Interviewer: A tryptophan on a strand of bacterial phosphoribosylglycinamide formyltransferase marks our target site, an aromatic patch with lysines and arginines nearby. The binder is an antibody Fv.

The target sequence: MDPLPRIRAICLDLPECSERLSHGCPTFFVRTKKSFVKYIPSGYDEPGPTIWCPAPEGVQGELVDAEPTRFFVPPYVGHSGWIGVRLDIDPDWNEFTEIIRDAYRRVAPKKLVAELD

The starting antibody: VH: EVQLVQSGAEVKKPGASVKVSCKASGYDITDYDMHWVRQAPGQGLEWIGGIDPLDDETKYRQKFQGRVTMTADTSTSTVYMELSSLRSEDTAVYYCARLNNKVTKDQPTTGFYVWGQGTLVTVSS VL: DVQVTQSPSSLSASVGDRVTITCRSSQSLEDFFSLTFYSWYLHKPGKAPQLLIYEASNRASGVPDRFSGSGSGTDFTLTISSLQPEDFATYYCMQRISDSATFGQGTKVEIK

The predicted pose of the binder on its target:
Amino acid sequence: MDPLPRIRAICLDLPECSERLSHGCPTFFVRTKKSFVKYIPSGYDEPGPTIWCPAPEGVQGELVDAEPTRFFVPPYVGHSGWIGVRLDIDPDWNEFTEIIRDAYRRVAPKKLVAELD
Amino acid sequence: EVQLVQSGAEVKKPGASVKVSCKASGYDITDYDMHWVRQAPGQGLEWIGGIDPLDDETKYRQKFQGRVTMTADTSTSTVYMELSSLRSEDTAVYYCARLNNKVTKDQPTTGFYVWGQGTLVTVSS
Amino acid sequence: DVQVTQSPSSLSASVGDRVTITCRSSQSLEDFFSLTFYSWYLHKPGKAPQLLIYEASNRASGVPDRFSGSGSGTDFTLTISSLQPEDFATYYCMQRISDSATFGQGTKVEIK
């Protein structure tokens, strides 16, 4: 089942989110300025679909250590605390929603974050 | 209708500061970034920086970092740019321009679509 | 800082001519996640700049269809298919990377 429509629905429900292609991949931005989710259909050493997104402080290490088959350190942005999330291994869409909402909180203006209740 | 109206021309001495205002009408200024662009005589357009009035986040071109301050007053729908330690090369027309960084059906354009009329700042001894 | 180099710096043309202006930016791969926008502006003395093209190829509202934009990567082009008397002006490209902007040096289009 293609996960992109579900990822898109979660992201575009967030305040002032927009979608654009970036390096050929669907990417989600706040106010056309800051990205918080990149959808990777395949590649970059992963065989299936993933998302890359910023994580709260310390969370990248915790998730990768706990479940290294589902979470990984993505290239280019891993040193900045971003995580990669496999969408095709035991998918938990409530978990993915919370990961995406946390990513949004990391980059969005605080007044927009307050709308998330 | 969206309008940006700037404060009037200013004459300053080297070493002084100038604060130019840009009053917006026809929209909520917290919806879009406001940027400042100048043109010195005989020169091209030069971006100075911008401010997001929603959270007062600023970004300045590196050459102006430390000399420019941008602020927003949402109660009066006005954005300000203050440039300090003025030099003769700061003589220019200064424009405010709204960055359409929130795309809607009514405003699909994502560039500097709305501009102020410009404010001449002259720095001379 | 990003550099944006525009060419030519000036050109002379007659009404009816096809005019092409090019813009090249210093390429940045720093940010796999940054949005980059390309736009073109017209500027006449005593007036504020006017947006012509946004997102490389889209005409802004009210811009005649003789103006078109194209390009990808670091190379972008503005074309005026049949120059009109009101088109004699200075043209600027602009690259925006997220919340930062850089204008090209400008191209002055003069009547021949």

How should we read what follows?

Designer: All structures and outcomes are computed, not measured, so real binding may differ. HC and LC mark the antibody's heavy and light chains, each numbered sequentially, and residues without either label are the target's. Each trial starts from the best design so far and is compared with it.

Interviewer: We begin in CDR-L1 with LC L29->D/F37->L. The leucine has no lasting target contact, while the phenylalanine rests against R20 and T32. What happens?

Designer: This design is predicted to bind more tightly, and both replacements stay. LC D29 only grazes H23, and LC L37 makes no stable contact, so the contacts don't explain the gain.

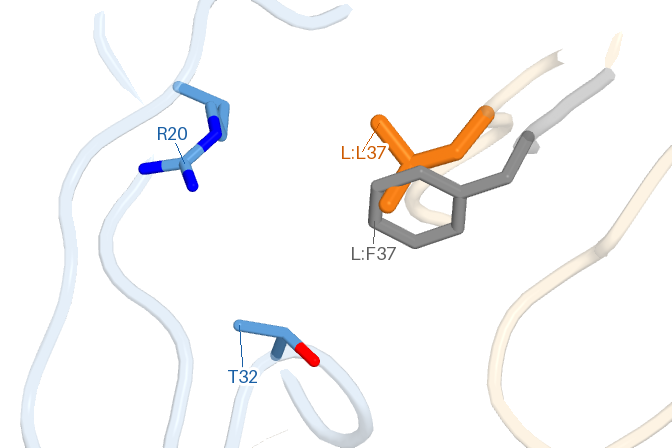
LC F37->L, with the old side chain in gray, the new one in orange, and target R20 and T32 in blue. The close-ups each come from a single predicted structure, whose polar contacts are dashed; the text goes by what most predictions agree on, which may be fewer bonds.

Interviewer: What about HC Q107->D, at a CDR-H3 position that doesn't engage the target?

Designer: Predicted binding is about the same, so glutamine remains. The aspartate finds no partner either, and probably sits too far from the target's positive charges to matter.

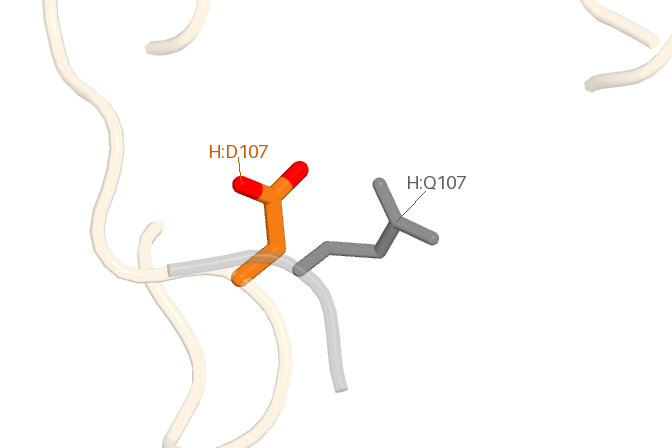
HC Q107->D, with no target residue near enough to draw.

Interviewer: In CDR-H1, HC Y32 just brushes R31. How does HC Y32->H fare?

Designer: It is predicted to bind more tightly and is carried forward. Histidine also only brushes R31, but HC N100 gains a backbone hydrogen bond to T32. The benefit may be indirect, with the smaller ring letting CDR-H3 settle against that target loop.

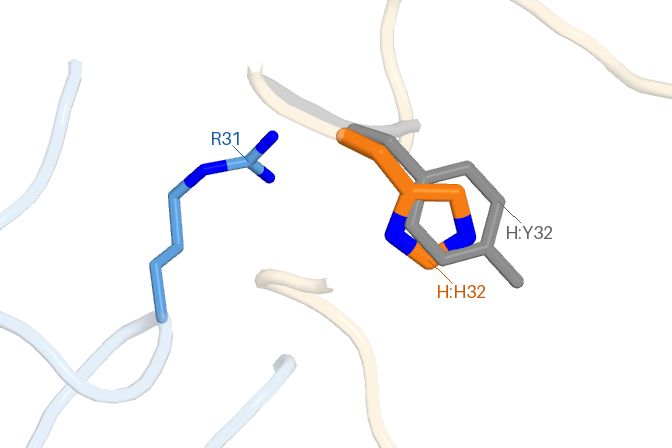
HC Y32->H beside target R31.

Interviewer: Next is LC E55->Y/R96->Y. The glutamate lies against R20 in a salt bridge, and the arginine hydrogen-bonds to the side chain and backbone of T32.

Designer: That pair is predicted to bind more weakly and is dropped. LC Y55 still touches R20 and hydrogen-bonds to it, but offers no opposite charge, and LC Y96 has no steady partner. Contacts appear elsewhere with T32 and H23, while LC L35 loses R20 and F29, and HC L54 loses L112. Giving up well-matched polar pairs is a likely cost, though neither replacement can be blamed alone.

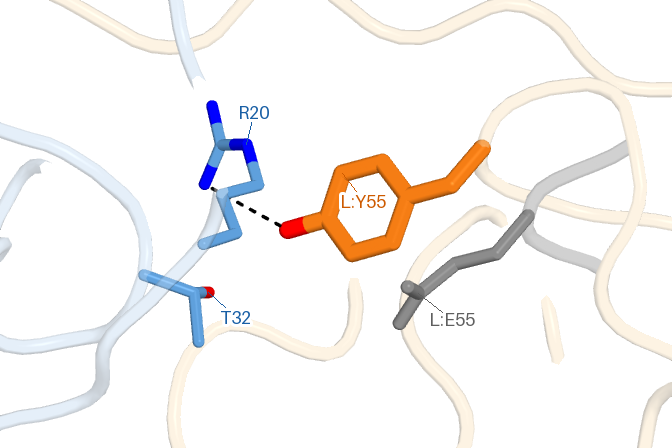
LC E55->Y with target R20 and T32.

Interviewer: Now take LC E30->S/S34->A/T36->V/S98->N. LC E30 makes a backbone hydrogen bond to H23, LC S34 skims S22, F29 and K33, and LC T36 has no regular contact. LC S98, in CDR-L3, leans on K33 and hydrogen-bonds to its backbone.

Designer: The combination is predicted to bind more tightly and becomes the best design so far. LC S30 keeps the bond to H23, LC A34 gains a backbone hydrogen bond to S22, LC V36 stays uninvolved, and LC N98 touches K33 without the old bond. New backbone hydrogen bonds also join LC D31 to H23 and LC F32 to S22 and K38, while LC F33 lets go of S35 and S80. CDR-L1 seems to reseat with its backbone better placed, an effect that belongs to the set as a whole.

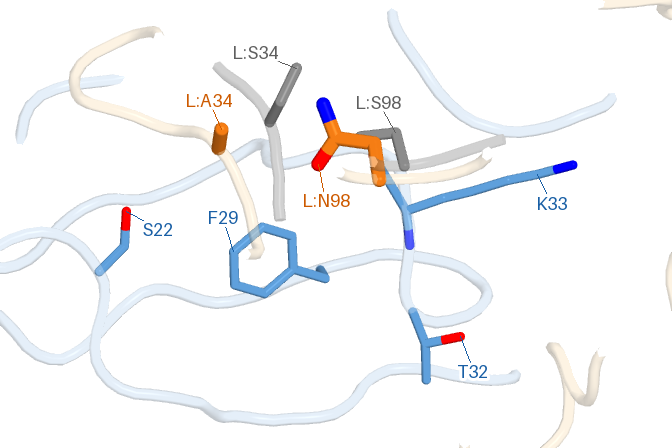
LC S98->N/S34->A with target S22, F29, T32 and K33.

Interviewer: LC D29 now has no steady contact. What if LC D29->L restores the original residue?

Designer: The prediction is essentially unchanged, and aspartate stays. Leucine doesn't engage the target either. This hints that LC F37->L drives the earlier gain, although the surrounding loop now differs.

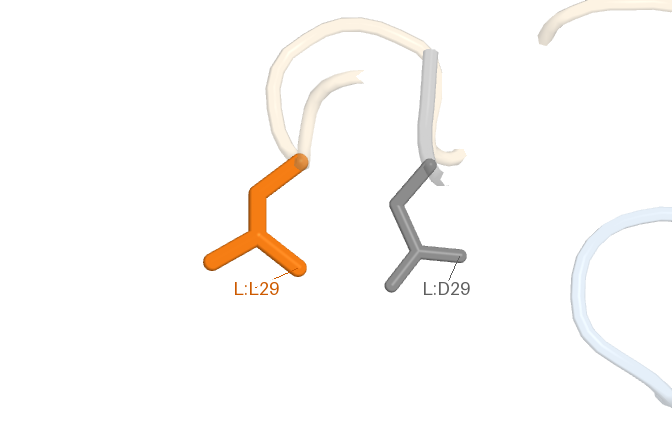
LC D29->L, with the old binder laid onto the new pose and no target residue near enough to draw.

Interviewer: And LC D29->S, from that same unengaged aspartate?

Designer: It is predicted to bind about equally well, so it isn't adopted. Serine sits against H23 and hydrogen-bonds to it through both backbone and side chain. Such bonds may simply replace bonds to water, for little net gain.

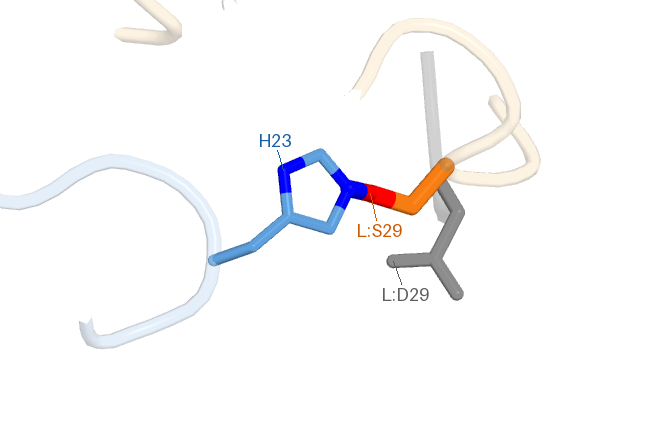
LC D29->S beside target H23.

Interviewer: HC D31, in CDR-H1, makes a backbone hydrogen bond to R31 and lies near E16, another negative charge. What does HC D31->Y do?

Designer: Expected binding holds level, and the aspartate is retained. Tyrosine preserves the backbone bond and removes the like-charge pairing, which suggests that this repulsion costs little.

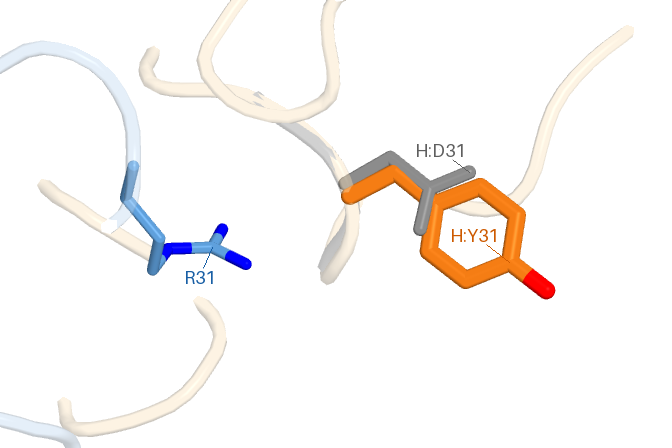
HC D31->Y beside target R31.

Interviewer: In CDR-H3, HC N101 rests on R31. How about HC N101->Q?

Designer: With glutamine, the antibody is predicted to bind more weakly, so asparagine stays. HC Q101 still meets R31 and gains a backbone hydrogen bond to T32, and LC D99 gains a salt bridge with K33. However, HC N100 loses its bond to T32, and HC L54 loses L112. The longer side chain may nudge neighbouring loops out of place.

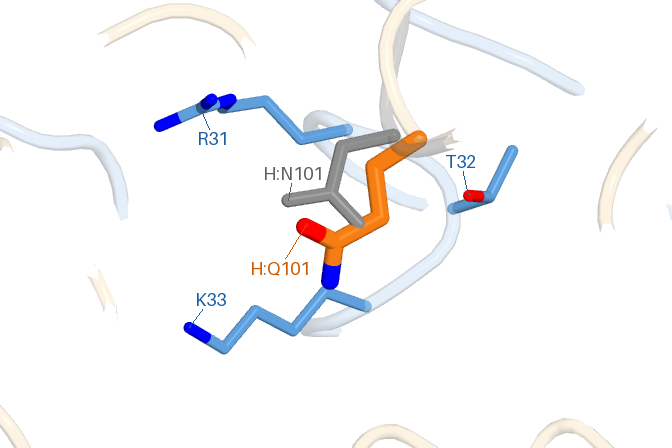
HC N101->Q with target R31, T32 and K33.

Interviewer: LC D99, in CDR-L3, lies against K33. What follows from LC D99->R?

Designer: The variant is predicted to bind more weakly and is set aside. Arginine still touches K33, but puts positive charge beside positive charge, and LC N98 loses its contact with that lysine. Repulsion is the likely cause, since K33 otherwise pairs with the acidic HC D33 and HC D52.

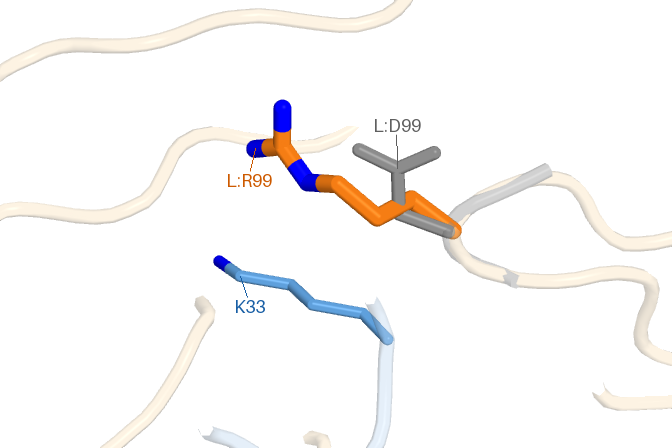
LC D99->R beside target K33.

Interviewer: Consider HC E57->D with LC D29->N/F32->Y/A34->Y. HC E57, in CDR-H2, forms a salt bridge with K34, and LC D29 is unengaged. LC F32 nestles among H23, K38, I40, Y44, W52 and Y76, with backbone hydrogen bonds to S22 and K38. The backbone of LC A34 also bonds to S22.

Designer: This one is predicted to bind more weakly, and none of it is kept. The shorter HC D57 loses the salt bridge, while LC N29 gains a backbone bond to H23. LC Y32 leaves I40 and Y44 for V77, its backbone now bonding to S35, and LC Y34 trades S22 for K34. Among other shifts, LC F33 loses K38 and W52, and LC D31 loses H23. Added bulk may unseat CDR-L1, but that can't be separated from the missing charge pair.

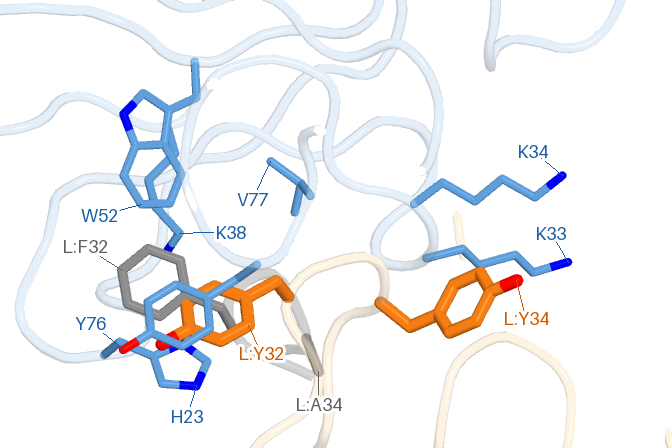
LC F32->Y/A34->Y with target H23, K33, K34, K38, W52, Y76 and V77.

Interviewer: HC T30, in CDR-H1, hydrogen-bonds to R31 through its backbone. What comes of HC T30->D?

Designer: There is no clear change in predicted binding, so threonine remains. Aspartate keeps that bond and adds a salt bridge with K111, on a target helix. Restraining a flexible lysine and stripping water from both charges may cancel the attraction.

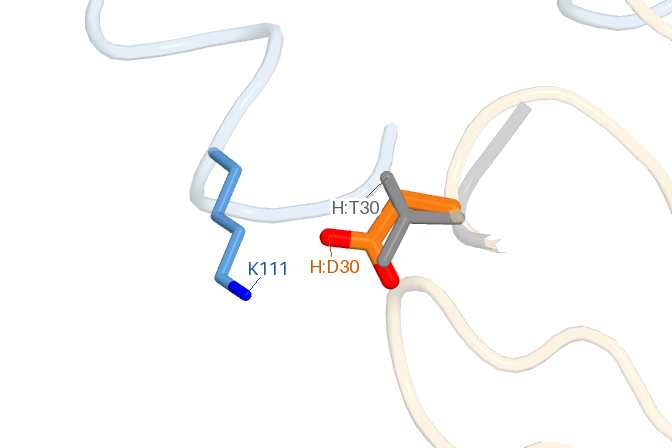
HC T30->D beside target K111.

Interviewer: And LC A34->S/N98->T? The alanine has its backbone bond to S22, and the asparagine touches K33.

Designer: Together they give a design predicted to bind more weakly, which is discarded. LC T98 still touches K33, but LC S34 loses S22 and merely grazes F29. LC D31 also loses its bond to H23, LC F32 comes off I40, and LC F33 comes off K38. The losses cluster in CDR-L1, suggesting that alanine helps seat this loop, though no trial isolates it.

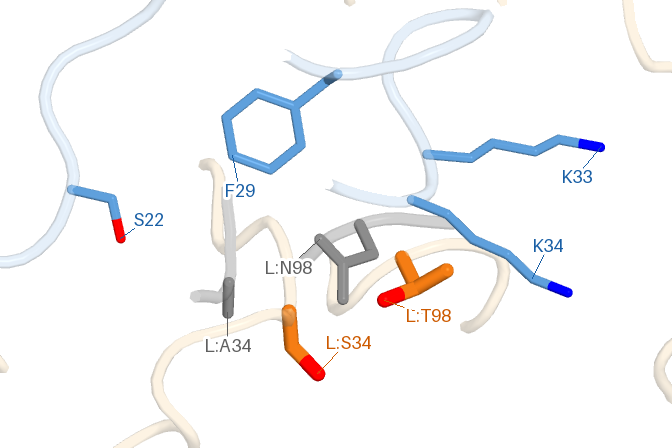
LC N98->T/A34->S with target S22, F29, K33 and K34.

Interviewer: HC L54, in CDR-H2, fits against R31, P109, K111 and L112. What about HC L54->F?

Designer: The phenylalanine version is predicted to bind more weakly, so leucine stays. The ring reaches the same residues, while HC V103 loses contact with T32. Perhaps the larger, stiffer side chain shifts the heavy chain without finding new partners.

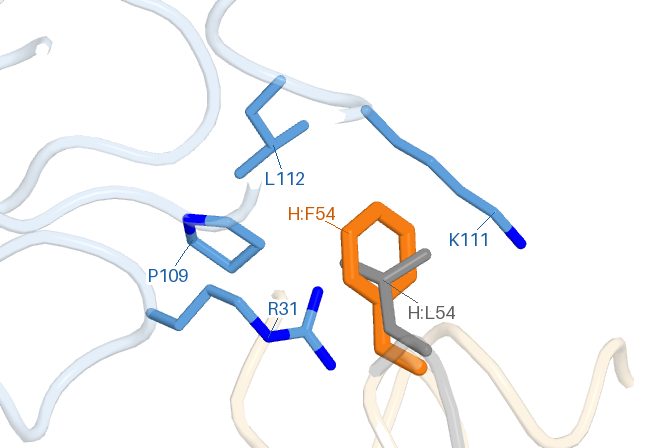
HC L54->F with target R31, P109, K111 and L112.

Interviewer: Which design comes out best overall?

Designer: The one carrying HC Y32->H and LC L29->D/E30->S/S34->A/T36->V/F37->L/S98->N. It is predicted to bind far more tightly than the start, with a confidently modelled interface.

Its sequence: VH: EVQLVQSGAEVKKPGASVKVSCKASGYDITDHDMHWVRQAPGQGLEWIGGIDPLDDETKYRQKFQGRVTMTADTSTSTVYMELSSLRSEDTAVYYCARLNNKVTKDQPTTGFYVWGQGTLVTVSS VL: DVQVTQSPSSLSASVGDRVTITCRSSQSDSDFFALVLYSWYLHKPGKAPQLLIYEASNRASGVPDRFSGSGSGTDFTLTISSLQPEDFATYYCMQRINDSATFGQGTKVEIK

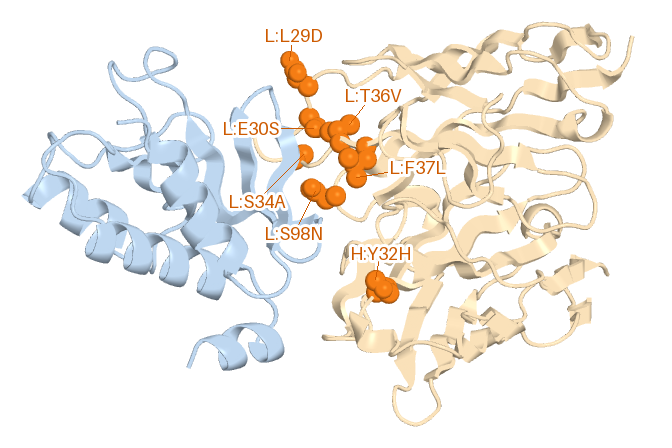
The whole final complex, with the target in pale blue, the binder in pale orange, and side chains that differ from the start as orange spheres.

Interviewer: So what does this target want from a binder?

Designer: The predictions favor phenylalanines at LC 32 and LC 33 covering the aromatic patch around W52, with the CDR-L1 backbone bonded to S22, H23 and K38. That arrangement goes with a small alanine at LC 34, though its evidence comes from combined replacements. On the heavy chain, they prefer histidine to tyrosine at HC 32, leucine at HC 54 against P109 and L112, and asparagine at HC 101 against R31.

The favored design also meets the target's basic residues with acids: HC D33 and HC D52 at K33, HC D52 at R31, HC E57 at K34, and LC E55 at R20. LC R96 supplies hydrogen bonds to T32.

Extra polar contacts from LC 29 or HC 30 bring no clear predicted gain. The predictions argue against positive charge beside K33, extra bulk at HC 54 or HC 101, and combinations that enlarge the tip of CDR-L1 or give up the established salt bridges.